# Design review: a nanobody against valyl-tRNA synthetase

The starting design was a nanobody (VHH) that laid its three CDR loops and part of its framework against valyl-tRNA synthetase from Pseudomonadota, possibly a single domain of it.

Target sequence: MDISPMVPKDRKLIEGYGAEGFRIAGTLYAGSVLLMRDRVLEWDVTAMDELTIDRLEPLFGDASDLEILLLGCGLQGVLPPKELRLAVRERGPVLDSMDSGAACRTYNVLLAEERRVAAALILPRPETR

Starting design: QWQLVESGGGLVQAGGSLRLSCTASGFTFDKYIMGWYRQTAGNEREWVAFIFPSGLPIYADSVKGRFTISRDNAKNTVYLQMNSLKPEDTAVYYCATDADYNVGATLYWGQGTPVTVSS

Backbone model:
Amino acid sequence: MDISPMVPKDRKLIEGYGAEGFRIAGTLYAGSVLLMRDRVLEWDVTAMDELTIDRLEPLFGDASDLEILLLGCGLQGVLPPKELRLAVRERGPVLDSMDSGAACRTYNVLLAEERRVAAALILPRPETR
Amino acid sequence: QWQLVESGGGLVQAGGSLRLSCTASGFTFDKYIMGWYRQTAGNEREWVAFIFPSGLPIYADSVKGRFTISRDNAKNTVYLQMNSLKPEDTAVYYCATDADYNVGATLYWGQGTPVTVSS
């Protein structure tokens, strides 16, 4: 049962996730993604220790009016460094971090309620080191 | 088996207050978004508030400043404090969660607790 009667066709709902990638609007993305309501970008961040504010800059375009930025940290939620949290806040949205599965679920709920939300989703698989 | 059980609804005069509770059982509550929706006659469902696992709350514009959502993870309970109630707040209030969410934008609902605000 949908929590909303309609999600506009230009909105990119997450349909599944796992170690193999994210299925979004019929397309499988085999790595990490940046997700905005109308587009998906491949993202080369694979772990939280690679993440800096410049890696999030595509989400803060000139017309951006985000309320919330969801950060999917991979298999487990991680508290981002203070400087990253402050840098995101200066661009407008509040940052909230969680495991990537939780971020996918939360993103869809917020999008269905027409909240201005974006997601930065790290692929939820064990790191190879 | 998990379930959500709402309570605290009733009849109240305009300007009054009610506190709704929703208790979850059968799952660890603290990792999921929890929220409140309400439904009036004619099957219109309306989002009221969410509270994130982190404790961050967000509200629909119609209730900002009057309603407060909170959670007590030790009790697996989410609350909605409703102040300055108006007749327009009359609805059945449902607790909702994404705890058994797999694909899409599906939420799971409790049985609802009716709230009537008389003028």

Residues are numbered sequentially along each chain, not by an antibody scheme. Much of the interface lay along the target helix carrying Arg105, Val109, Leu110 and Glu113, while CDR2 also reached the target's strand residues Ile68, Leu70, Val94 and Asp96. All structures and binding changes described here were computed, not measured.

## Round 1: Ile58Val and Thr106Val

Binder Ile58 rested against target Ile68, while binder Thr106 had no steady contact. The substitutions yielded a binder predicted to grip less firmly than the starting design, which remained the working design. The variant could not be placed reliably, so the cause stayed unclear.

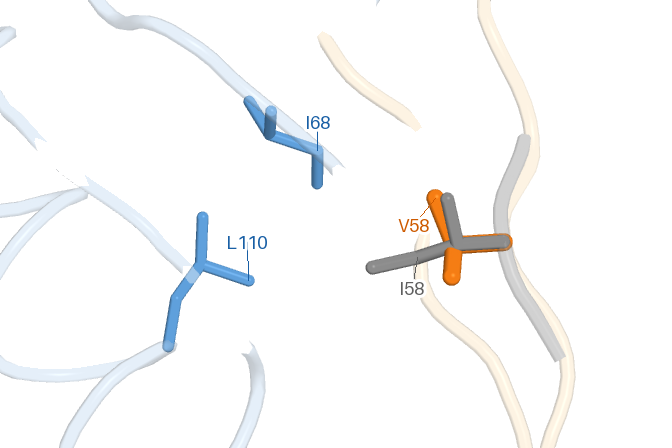
Ile58Val laid onto the earlier pose, with the old side chain gray, the new one orange, and target Ile68 and Leu110 blue. In every panel, a dashed line is a polar contact in that particular model; the discussion ignores those that don't recur across predictions.

## Round 2: Gly104Asn

Gly104 in CDR3 grazed target Ile14 and Asn108. Substituting asparagine left predicted affinity about level and was not kept. The new amide found no steady partner.

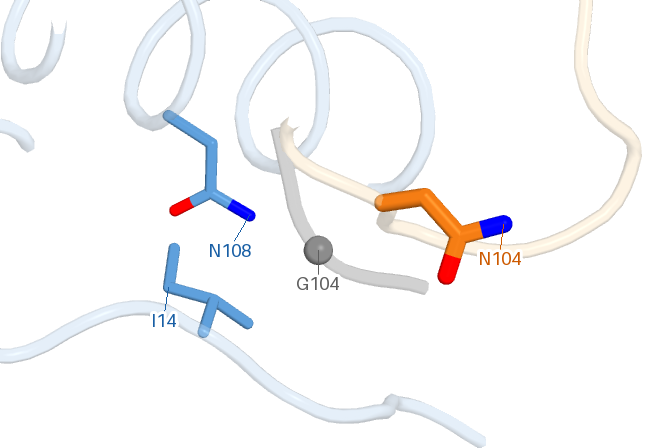
Gly104Asn beside target Ile14 and Asn108.

## Round 3: Asp98Asn

Asp98 in CDR3 formed a salt bridge with target Arg105. With asparagine there, modelled binding was far stronger, and the variant became the working design.

Asn98 hydrogen-bonded to the backbone of target Arg105 and touched Val109. Binder Lys31 gained a salt bridge with target Asp99, and binder Ile33 met target Thr106 and Leu110, although binder Ile58 left target Ile68. An amide can donate a hydrogen bond where a carboxylate cannot, but the gain may have reflected the wider resettling of this particular design.

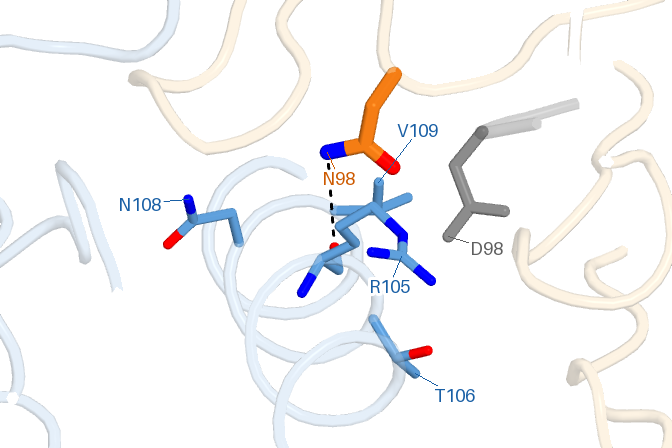
Asp98Asn beside target Arg105, Thr106, Asn108 and Val109.

## Round 4: Phe52Leu and Leu56Arg

In CDR2, Phe52 contacted target Ile68, Leu70, Asp96, Thr106 and Leu110, and Leu56 lay against target Asp96. The pair yielded a binder predicted to grip more firmly, and both were carried forward.

Leu52 kept only target Thr106 and Leu110, while Arg56 touched target Val94 and formed a salt bridge with Asp96. Charge pairing or an easier fit for the smaller leucine could have helped; this round did not separate them.

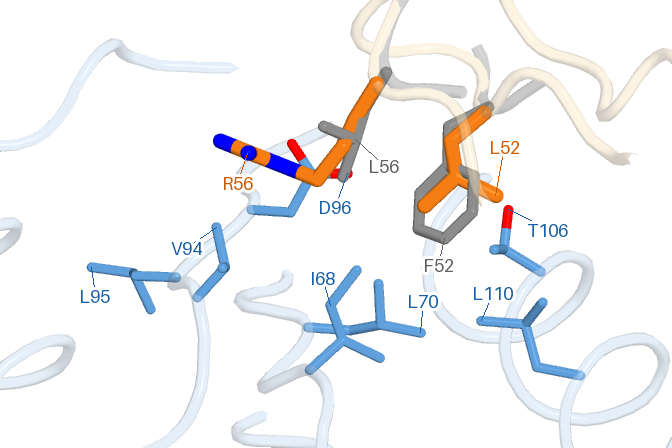
Phe52Leu and Leu56Arg with target residues including Val94, Asp96, Thr106 and Leu110.

## Round 5: Asn102Asp

Asn102 in CDR3 had no lasting target contact. Aspartate brought no clear change in predicted affinity and was not adopted. It also found no partner, probably explaining the indifference, though binder Val103 lost target Arg105.

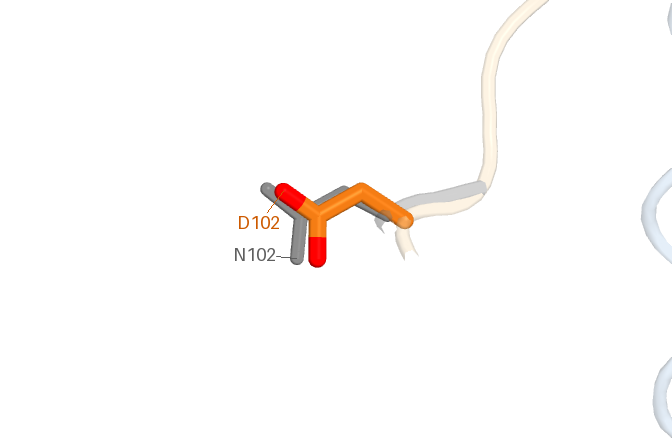
Asn102Asp, with no target residue near enough to draw.

## Round 6: Leu52Tyr and Leu107Ile

Binder Leu52 sat against target Thr106 and Leu110, and CDR3's Leu107 against target Val109. This variant's modelled binding was far weaker, so the working design stood. No dependable pose emerged. A bulky, polar tyrosine or a beta-branched isoleucine might have fitted poorly against the helix, but neither was tested alone.

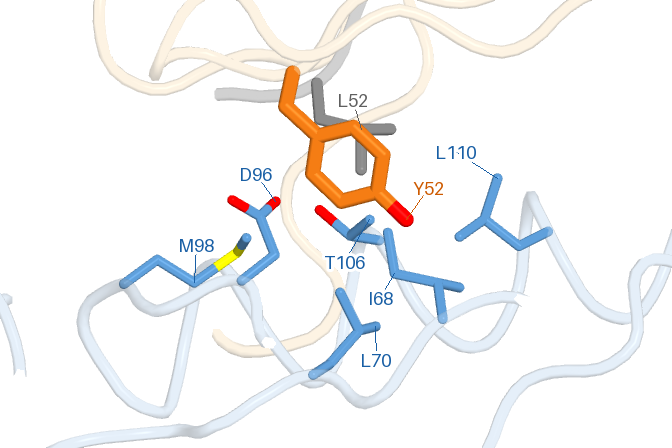
Leu52Tyr laid onto the earlier pose, near target residues including Asp96, Thr106 and Leu110.

## Round 7: Phe50Pro and Leu107Lys

Phe50 in CDR2 covered target Val109, Leu110 and Glu113, sharing Val109 with binder Leu107. The substitutions produced a binder expected to hold far less firmly, and were dropped.

Pro50 made no steady contact, Lys107 only brushed target Pro5, and binder Asn98 lost its hydrogen bond. Stripping hydrophobic cover from the helix was a likely cause, and proline may also have distorted the binder's strand.

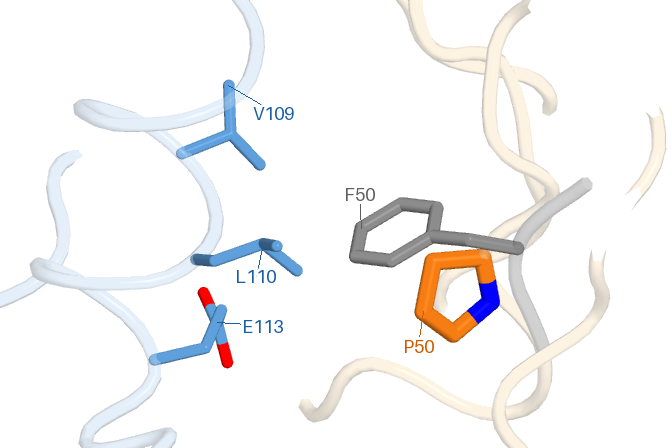
Phe50Pro beside target Val109, Leu110 and Glu113.

## Round 8: Leu107Phe

Binder Leu107, resting on target Val109, became phenylalanine. Predicted affinity was roughly unchanged, and leucine stayed. The ring still met Val109, suggesting room for either hydrophobe. Elsewhere, binder Ile33 gained helix contacts while binder Asn98 lost its hydrogen bond.

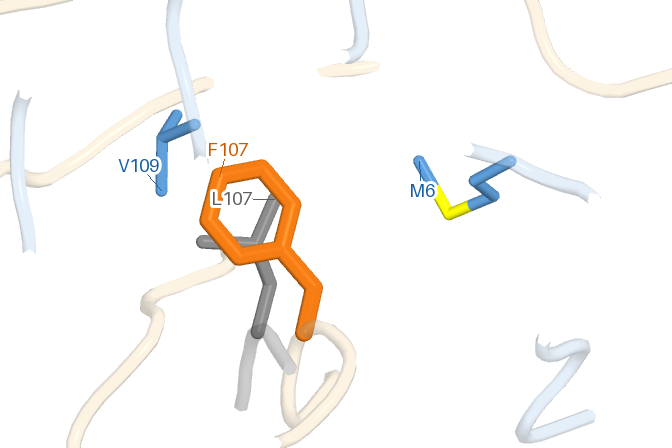
Leu107Phe beside target Met6 and Val109.

## Round 9: Asn98Asp

Binder Asn98, hydrogen-bonded to target Arg105's backbone and touching Val109, reverted to aspartate. Computed binding was on par with the working design, which kept asparagine.

Asp98 retained the Val109 contact without the hydrogen bond. That bond was apparently dispensable here, so the large effect in round 3 probably depended on the earlier CDR2 sequence.

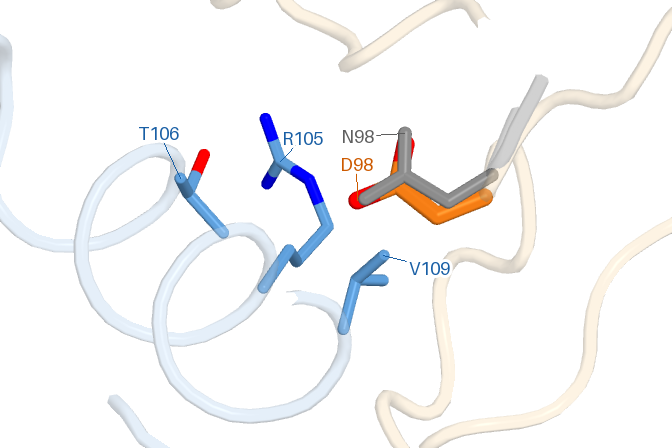
Asn98Asp beside target Arg105, Thr106 and Val109.

## Round 10: Leu52Phe and Arg56Ala

Binder Leu52 touched target Thr106 and Leu110, while binder Arg56 engaged target Val94 and Asp96. The resulting binder was predicted to grip far less firmly and was set aside.

Phe52 met target Asp96 and Leu110, but Ala56 scarcely reached the strand. Despite new contacts elsewhere, binder Lys31 and Tyr32 lost their hold on target Arg105, and both Lys31's and Arg56's salt bridges disappeared. A bulkier residue at 52 beside a short one at 56 may have shifted the binder.

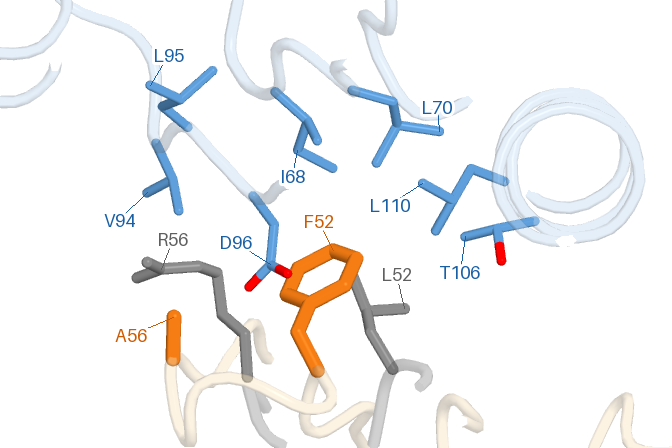
Leu52Phe and Arg56Ala with target residues including Val94, Asp96, Thr106 and Leu110.

## Round 11: Pro53Ala and Val103Pro

CDR2's Pro53 leaned on target Met98, and CDR3's Val103 nestled among target Ile14, Glu15, Tyr17, Cys104 and Arg105. The pair brought a large loss of predicted affinity and was discarded. Ala53 lost Met98, and Pro103 only skimmed the target. Moving proline's rigidity between loops could have reshaped either one.

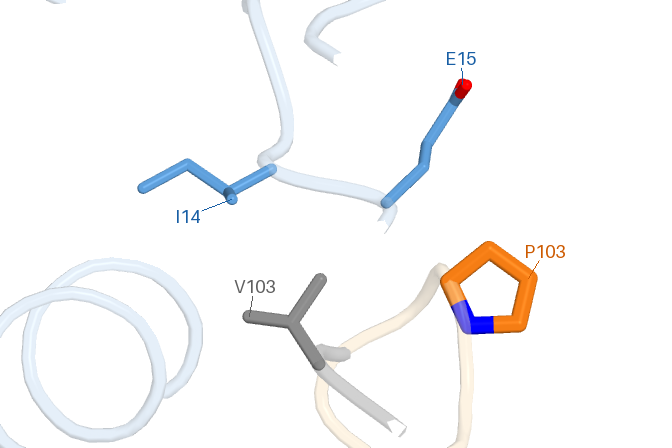
Val103Pro near target Ile14 and Glu15, with the old binder laid onto the new pose.

## Round 12: Val103Pro

Binder Val103, with those same contacts, was now replaced alone. Modelled binding was comparable to the working design's, and valine was retained.

Pro103 touched target Ile14 and Glu15, and its backbone hydrogen-bonded to target Asn108. This tolerance implicated Pro53Ala, alone or in combination, in the previous loss.

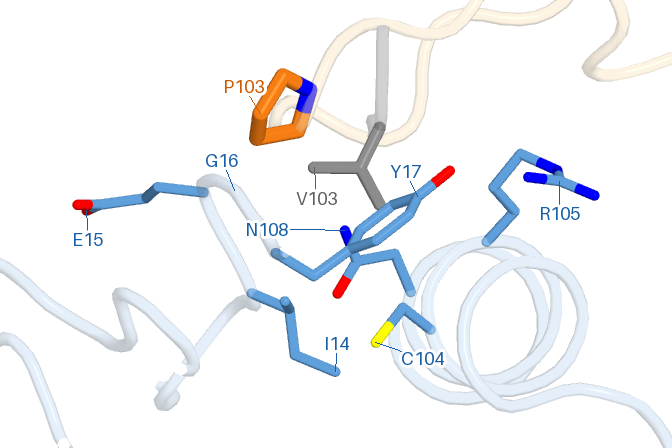
Val103Pro with target residues including Ile14, Glu15, Tyr17 and Asn108.

## Round 13: Arg56Leu and Asn98Asp

Binder Arg56 paired with target Asp96, and binder Asn98 bonded to target Arg105's backbone. Reverting both yielded a binder predicted to grip about as firmly, leaving the working design unchanged.

Both polar links vanished, but Leu56 lay across target Ile68, Val94 and Asp96, perhaps replacing charge pairing with hydrophobic contact. This variant differed from the start only by Phe52Leu, which suggested that leucine was a substantial contributor.

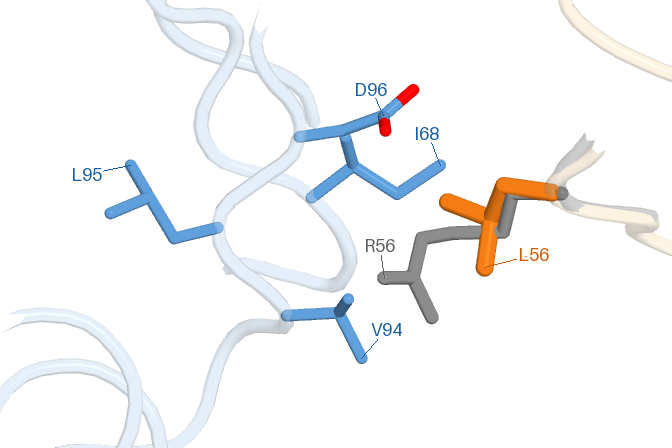
Arg56Leu beside target Ile68, Val94, Leu95 and Asp96.

## Round 14: Ala99Leu and Gly104Ser

In CDR3, Ala99 had no steady contact, and Gly104 lightly touched target Arg105, Asn108 and Val109. The pair gave a gain in predicted affinity and entered the working design.

Leu99 still lacked a partner and Ser104 only grazed target Asn108, so their own contacts did not explain the gain. Binder Ile33 regained target Thr106 and Leu110, and binder Leu107 reached target Pro5, hinting at an indirect effect through loop shape.

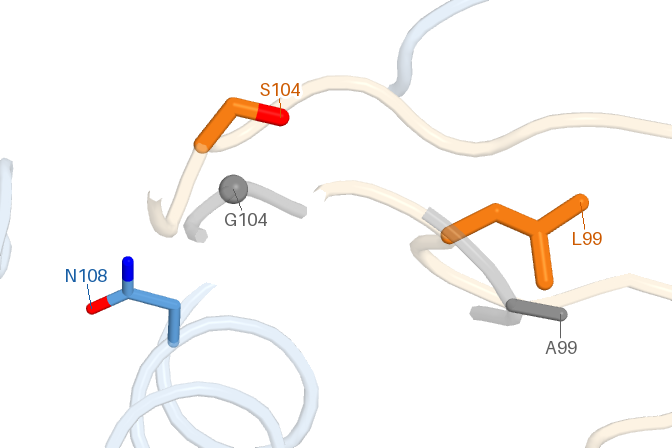
Gly104Ser and Ala99Leu with target Asn108.

## Round 15: Tyr101Glu and Ala105Gly

In CDR3, Tyr101 brushed target Tyr17, and Ala105 brushed target Ser4, Pro5 and Leu13. The variant's computed binding was on par with the working design's, and neither substitution was kept. Glu101 had no steady partner and Gly105 skimmed target Asn108, consistent with both positions being peripheral.

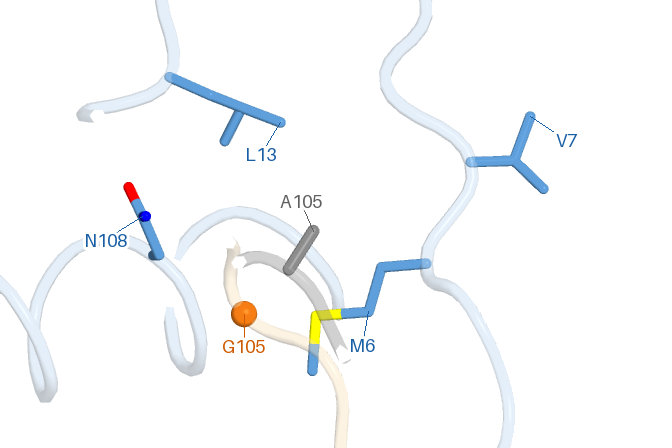
Ala105Gly near target Met6, Val7, Leu13 and Asn108.

## The final design

The best design came from round 14 and carried Phe52Leu, Leu56Arg, Asp98Asn, Ala99Leu and Gly104Ser. It was predicted to bind far more strongly than the start, with a confidently modelled interface.

Final sequence: QWQLVESGGGLVQAGGSLRLSCTASGFTFDKYIMGWYRQTAGNEREWVAFILPSGRPIYADSVKGRFTISRDNAKNTVYLQMNSLKPEDTAVYYCATNLDYNVSATLYWGQGTPVTVSS

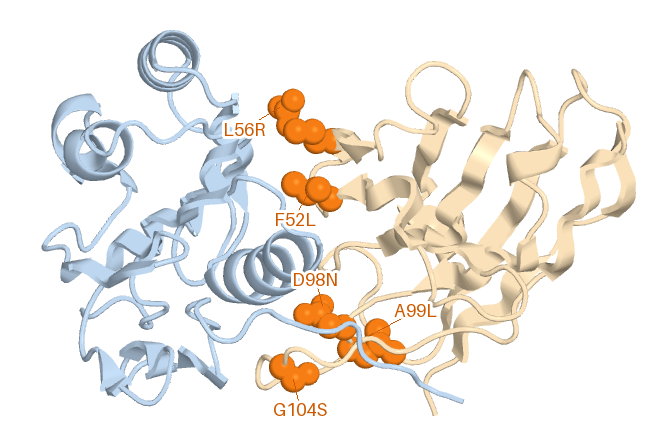
The final complex, with the target pale blue, the binder pale orange and the substituted side chains as orange spheres.

## What this target wants

The predictions favored hydrophobic cover over target Thr106, Val109 and Leu110, supplied by binder Ile33, Phe50, Leu52 and either leucine or phenylalanine at 107. At the target's strands, they favored binder Pro53 against Met98, and arginine or leucine at binder position 56 beside Val94 and Asp96. Binder Asn98 helped greatly with the original CDR2 but was later interchangeable with aspartate. Binder Leu99 and Ser104 were supported only as a pair.

Binder Lys31, Tyr37 and Ser54 made polar links to target Asp99, Glu113 and Asp96 respectively, though none was varied. Binder positions 101, 102, 103 and 105 each tolerated a substitution.

The predictions most strongly disfavored pairs that put proline at 50 with lysine at 107, tyrosine at 52 with isoleucine at 107, phenylalanine at 52 with alanine at 56, or alanine at 53 with proline at 103.